Engineer: The target is a bacterial SDR family NAD(P)-dependent oxidoreductase.

Target sequence: MDLGLKNKIAVITGGSIGIGYAVAQAFAREGVHLALCARGEERVREVAQTISREYGVKAVGVRADVSKAEDINNFVKEIEKEFGEIDILVNNAGTGSAEKIGSLSNSVGEEKRKQI

Starting minibinder: QSFDVIVPGPELLERMGEIENVEEFRKLMRSLHEEARKRIPGLPKPTDEQAEATSRVAYRALKRYVEENQ

Analyst: Every structure and outcome here is a computed view of the interface, not a laboratory measurement.

Engineer: Would you expect Y65F to help the binder engage the target?

Analyst: No, it should hinder engagement. Tyr65, in the binder's third helix, rests against target Gly18, Ile19 and Ala22. Phenylalanine removes only the hydroxyl, yet no reliable pose emerges. That group may matter, though the contacts don't show why.

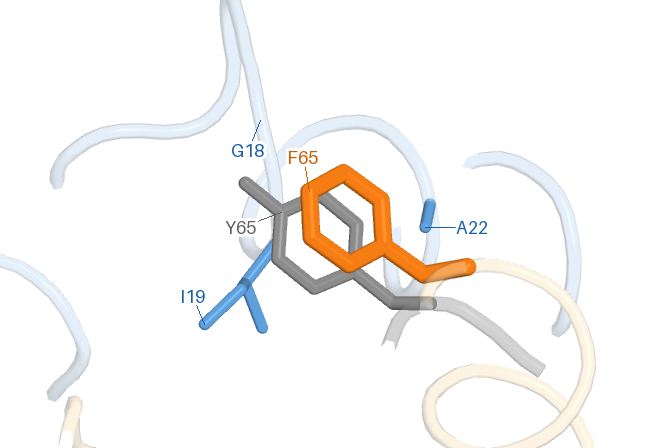
Y65F beside target Gly18, Ile19 and Ala22, with the old side chain gray, the new one orange and target residues blue. These views use one predicted model apiece and draw its polar contacts as dashes; a bond that most other predictions lack is treated as absent in the text.

Engineer: Is V57I an improvement or a regression over the incumbent, our best design so far?

Analyst: A predicted regression. Binder Val57, on the same helix, nestles against target Ala26 and Phe27. Isoleucine leaves the placement uncertain, perhaps because its extra carbon crowds a snug site.

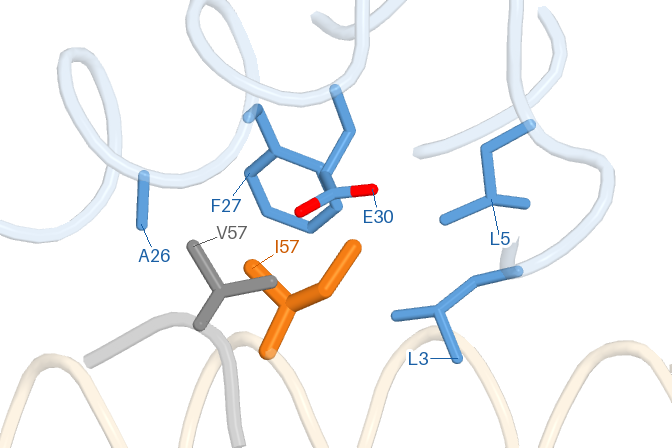
V57I near target Ala26, Phe27 and Glu30.

Engineer: What happens to affinity with D4E and Q50N?

Analyst: Predicted affinity holds steady. Binder loop residue Asp4 grazes target Leu89, Asn91 and Ala98, whereas Glu4 makes backbone hydrogen bonds with Asp87 and Leu89. Binder Gln50 has no stable partner, and Asn50 just brushes target Lys8. The contacts change without a net gain.

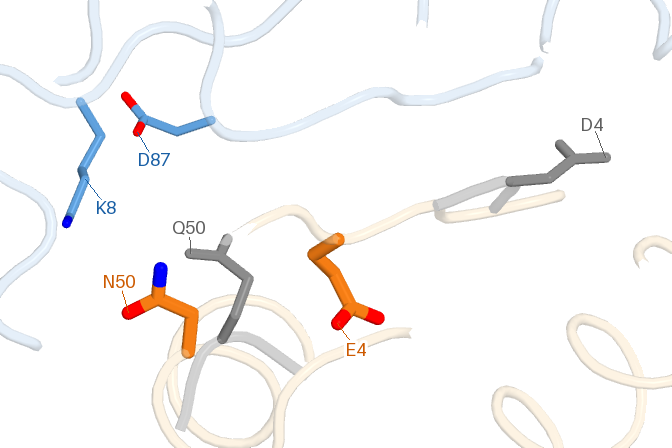
D4E and Q50N near target Lys8 and Asp87, with the old binder laid onto the new pose.

Engineer: Up, down or flat after V7L and L43Q?

Analyst: Flat, as modelled. Val7, on the binder's strand, only skims the target, while leucine settles against target Val23, Val90 and Asn92. Binder position 43 has no lasting contact either way. Losses elsewhere, including binder Thr54's contact with target Ile88, may offset the added packing.

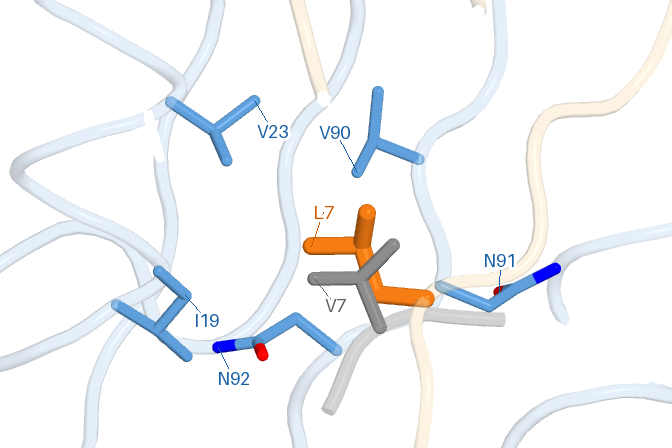
V7L among target Ile19, Val23, Val90 and Asn92.

Engineer: Do D4P and R56Q impair binding?

Analyst: No, predicted binding is left intact. Binder Pro4 touches the target only lightly, as aspartate does, and Gln56 keeps Arg56's contact with target Leu3. The pose shifts, costing backbone hydrogen bonds to target Leu89 and Asn91, with no evident penalty.

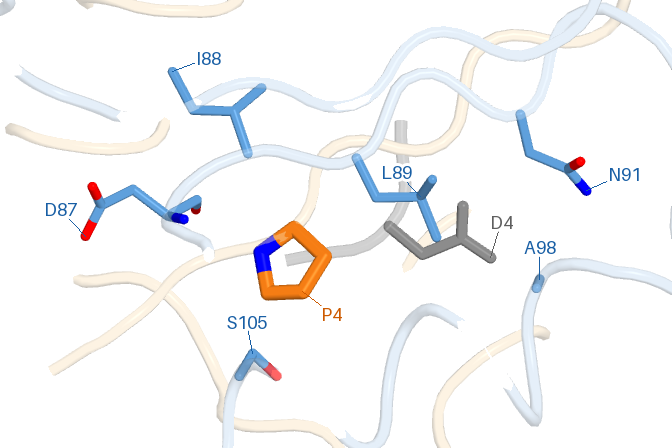
D4P beside target Asp87, Ile88 and Leu89.

Engineer: Should F3L help engagement?

Analyst: No, predicted engagement seems unaffected. Binder Phe3 makes a backbone hydrogen bond with target Leu89. Leucine instead lies against target Ile86, Asp87, Ile88, Gly102 and Ser105, while binder Ser2 loses contacts. It looks like an even trade.

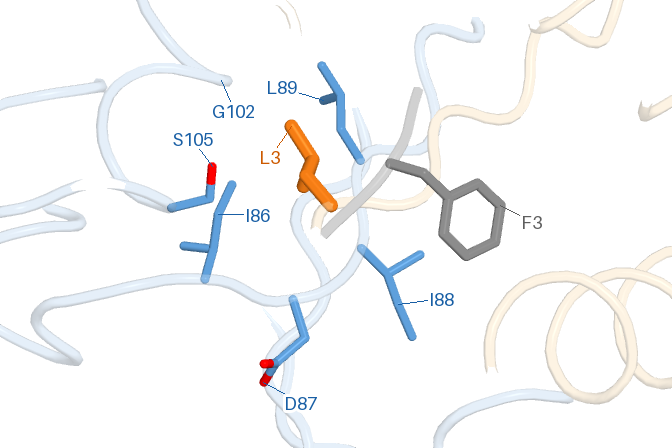
F3L among target Ile86, Asp87, Ile88, Gly102 and Ser105.

Engineer: Is G42I with A61V an improvement or a regression?

Analyst: A regression, by prediction. Binder Gly42 sits in a loop just reaching target Val108, and Ala61 meets target Val23 from the third helix. The variant has no dependable pose. Branched side chains could stiffen the loop or crowd the helix, but neither swap can be singled out.

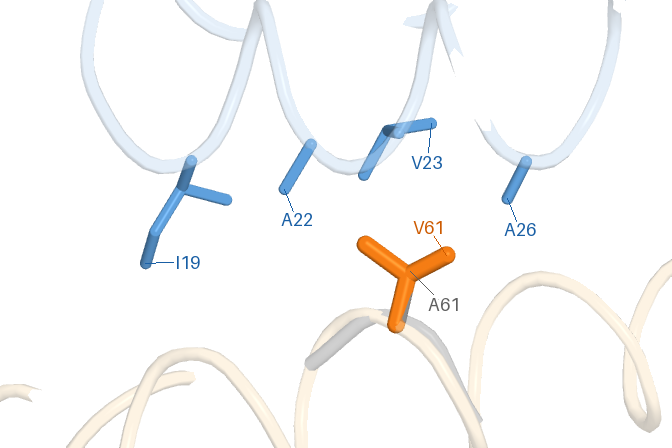
A61V near target Ala22, Val23 and Ala26, with the variant laid onto the earlier pose.

Engineer: What do A53V and Y65M do to affinity?

Analyst: Predicted affinity falls. Binder Ala53 tucks against target Leu3 and Leu5, where valine may be too bulky, and methionine removes the ring beside target Ile19. Either could explain why the complex can't be placed reliably.

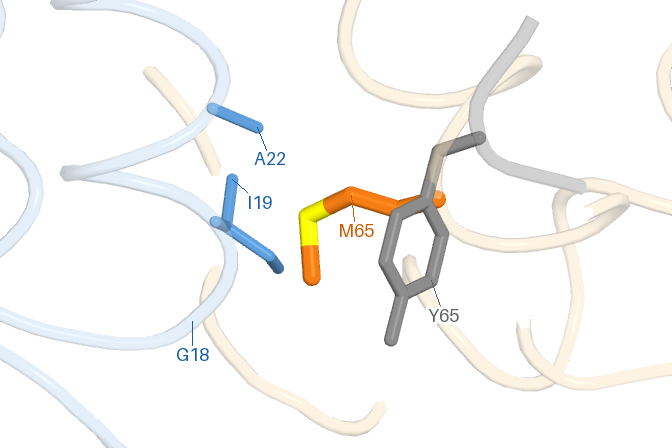
Y65M beside target Gly18, Ile19 and Ala22.

Engineer: Up, down or flat with V7N and V57E?

Analyst: Down, in the prediction, with no trustworthy pose. Binder Val7 lies near target Ile19 and Val90, and Val57 covers Ala26 and Phe27. Polar groups are costly to bury on such greasy surfaces, though the trial doesn't separate the swaps.

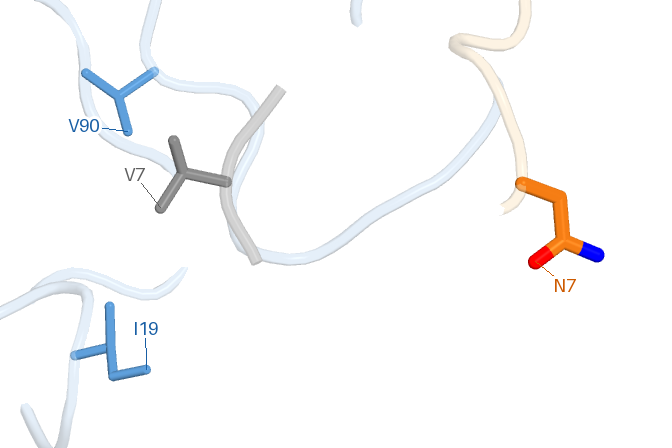
V7N near target Ile19 and Val90, with the variant laid onto the earlier pose.

Engineer: Does Y65Q impair binding?

Analyst: Yes, predicted binding is impaired, and the pose is uncertain. Glutamine offers polarity without a ring, and phenylalanine a ring without polarity. The patch around target Gly18 and Ile19 may need tyrosine's combination.

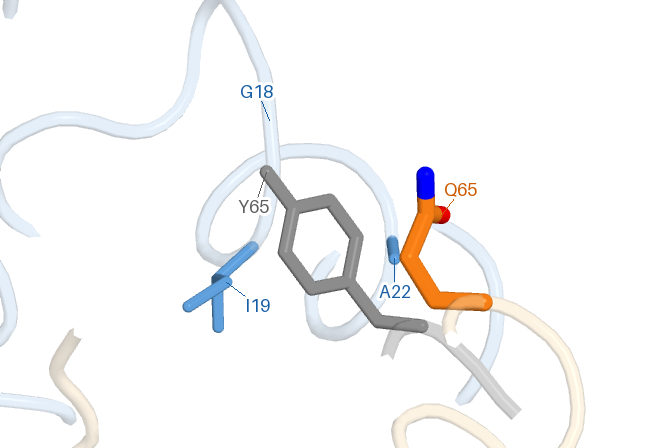
Y65Q beside target Gly18, Ile19 and Ala22.

Engineer: Would you expect T54Q to help?

Analyst: No, it should hinder engagement. Binder Thr54, in the third helix, fits against target Phe27 and Ile88. Glutamine gives no convincing pose, plausibly because its long polar side chain suits this hydrophobic spot poorly.

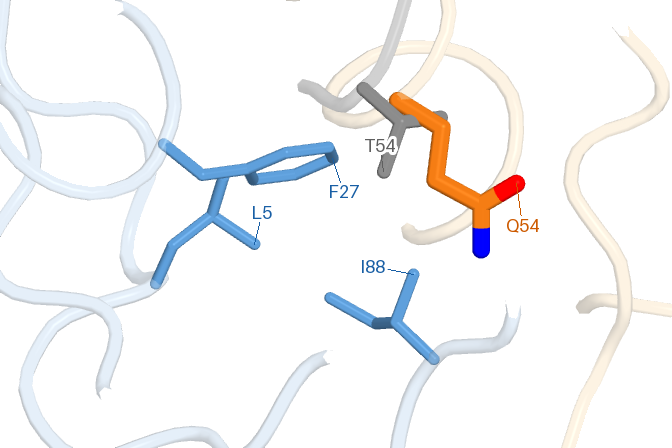
T54Q near target Leu5, Phe27 and Ile88.

Engineer: Does F3M improve on the incumbent or regress?

Analyst: Neither; it is predicted to perform on par. Binder Met3 lacks Phe3's backbone bond and only brushes target Asp87, Ile88 and Leu89. As with leucine, binder Gln50 gains a hydrogen bond to target Asp87's backbone, which may compensate.

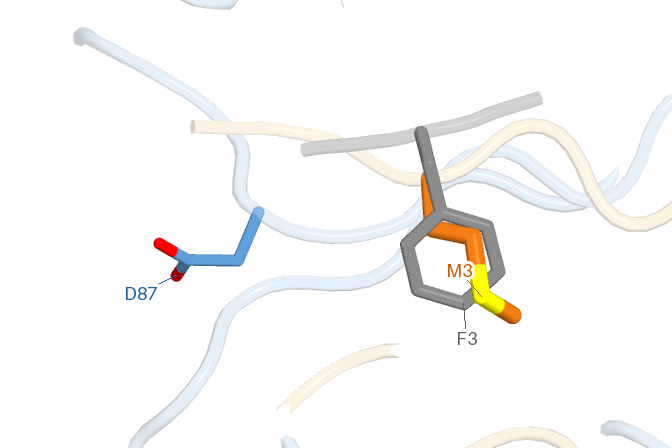
F3M beside target Asp87.

Engineer: What happens to affinity with A61F?

Analyst: It is expected to fall. Binder Ala61 sits close against target Val23, and phenylalanine yields no credible pose. There is probably too little room between the helices for a ring.

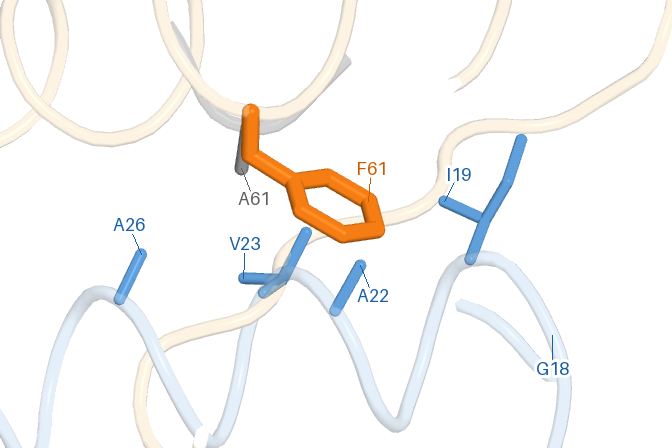
A61F near target Ile19, Ala22 and Val23, with the variant laid onto the earlier pose.

Engineer: Up, down or flat after F3D?

Analyst: Down, as computed, with the placement unresolved. Binder position 3 accepts phenylalanine, leucine and methionine, all hydrophobic. Aspartate would bring a negative charge near target Asp87, so repulsion or lost hydrophobicity may be responsible.

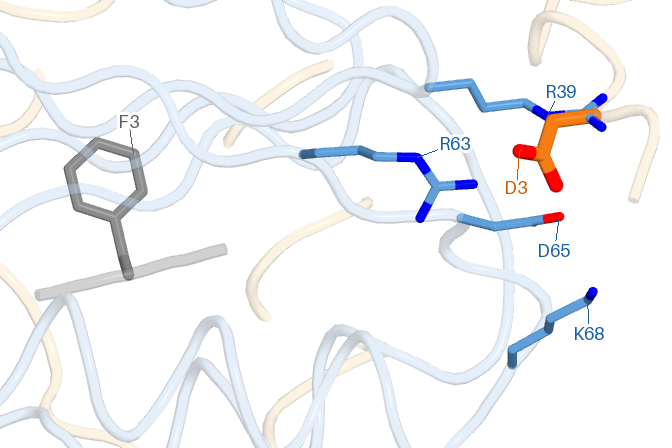
F3D with target Arg39, Arg63, Asp65 and Lys68, the variant laid onto the earlier pose.

Engineer: Do P8D and G9L impair binding?

Analyst: No, predicted binding improves greatly, and this variant becomes the incumbent. Neither binder Pro8 nor Gly9, where the strand meets the first helix, holds a steady contact. Now Leu9 nests among target Ile19, Val23, Val90 and Asn92 and makes a backbone hydrogen bond with Asn91, which Asp8 grazes. The pose shifts, and binder Phe3 trades its backbone bond for packing. Leucine plausibly fills a hydrophobic pocket while losing proline frees the backbone, but the swaps share the credit.

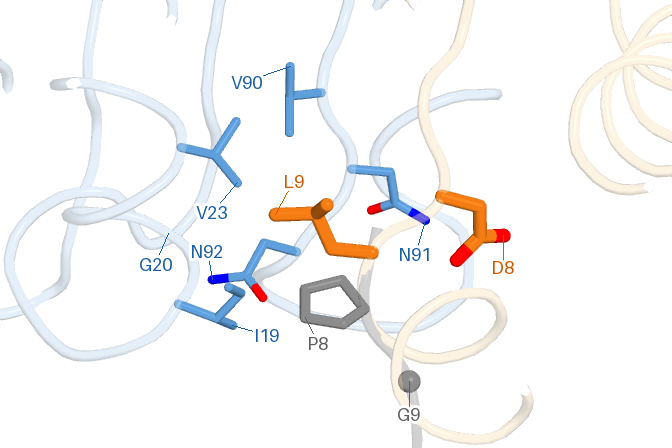
G9L and P8D near target Ile19, Val23, Val90, Asn91 and Asn92, with the old binder laid onto the new pose.

Engineer: Should V5L and L9M help engagement?

Analyst: No, they should hinder it. Binder Leu5 keeps Val5's backbone bonds with target Asp87 and Leu89, and Met9 keeps Leu9's partners, so those contacts don't explain the decline. Binder Phe3 does lose its hold on target Ile86 and Gly102, which may contribute.

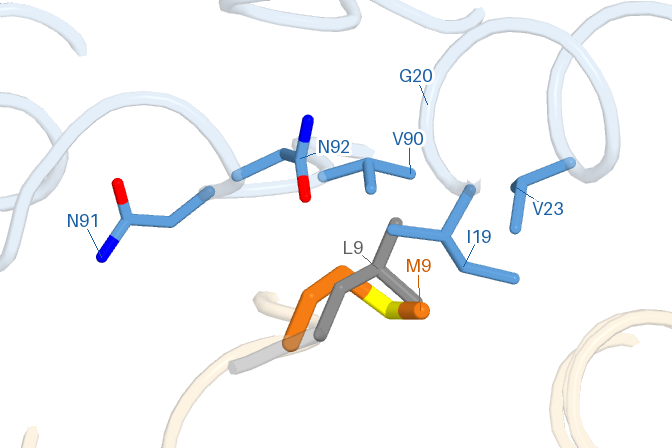
L9M among target Ile19, Val23, Val90 and Asn92.

Engineer: Is I6V an improvement or a regression?

Analyst: A predicted improvement, and the new incumbent. Either side chain at this binder strand position only skims target Leu89 and Ala98, but neighboring Val5 now leans on target Ile88. The smaller residue may let the strand seat better.

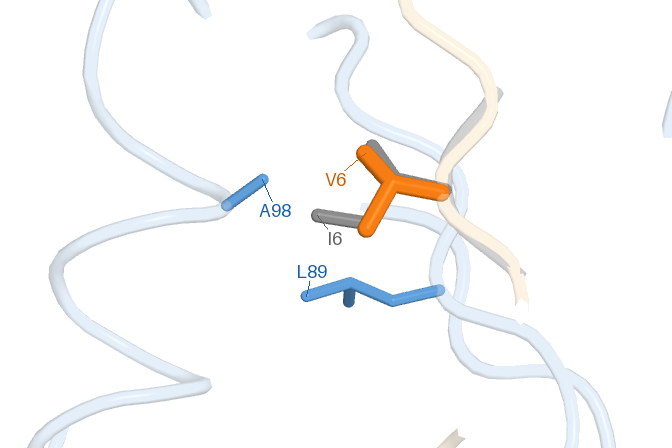
I6V beside target Leu89 and Ala98.

Engineer: What happens to affinity with D4V and K27A?

Analyst: Modelled affinity falls. In the incumbent, binder Asp4 makes a backbone hydrogen bond with target Asp87. Valine gives that up to rest on Leu89, and binder Phe3 loses target Ile86, Leu89 and Gly102. Binder position 27, in the second helix, has no stable contact before or after.

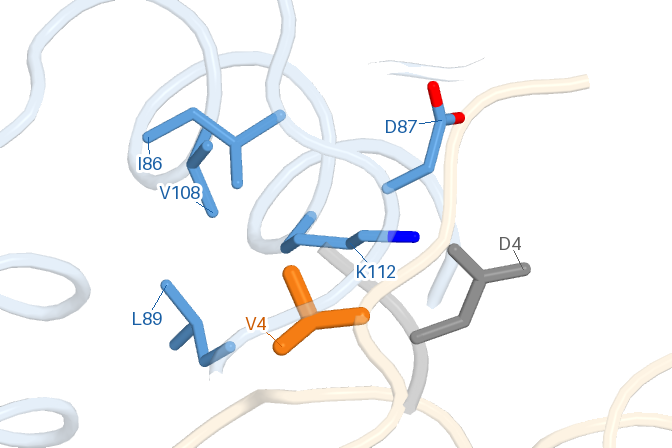
D4V near target Ile86, Asp87 and Leu89.

Engineer: And D4V alone: up, down or flat?

Analyst: Down in the prediction, so this swap suffices without K27A. The same backbone bond and Phe3 contacts disappear. Glutamate and proline are tolerated in the earlier paired trials, so aspartate needn't be essential; valine may simply draw this loop out of position.

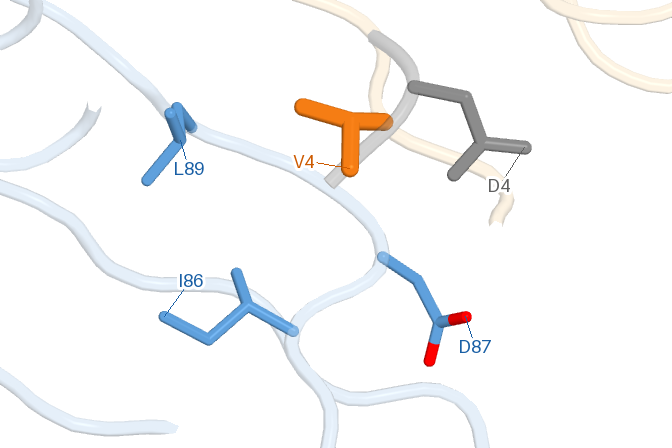
D4V alone beside target Ile86, Asp87 and Leu89.

Engineer: Which design is best overall?

Analyst: The one carrying P8D, G9L and I6V. It has a confidently modelled interface and is predicted to bind far better than the start.

Final sequence: QSFDVVVDLPELLERMGEIENVEEFRKLMRSLHEEARKRIPGLPKPTDEQAEATSRVAYRALKRYVEENQ

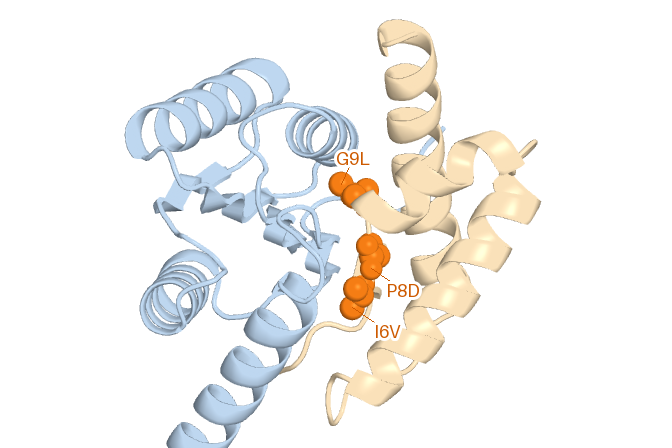
The final complex, with the target pale blue, the binder pale orange and the changed side chains as orange spheres.

Engineer: What does this target want from a binder?

Analyst: The predictions favor backbone pairing from binder Asp4, Val5, Val7 and Leu9 to target Asp87, Leu89 and Asn91. They favor valine over isoleucine at binder position 6, a hydrophobic residue at 3, and Leu9, alongside Asp8, reaching target Ile19, Val23 and Val90.

On the binder's third helix, they favor compact side chains at Ala53, Thr54, Val57 and Ala61, facing target Leu3, Leu5, Val23, Ala26 and Phe27, with tyrosine at 65. Binder Arg39 and Arg60 add salt bridges to target Glu99 and Glu30, respectively, though no trial tests them.

They disfavor extra bulk at those compact helix positions, replacing Tyr65, aspartate at 3, valine at 4, and V5L combined with L9M.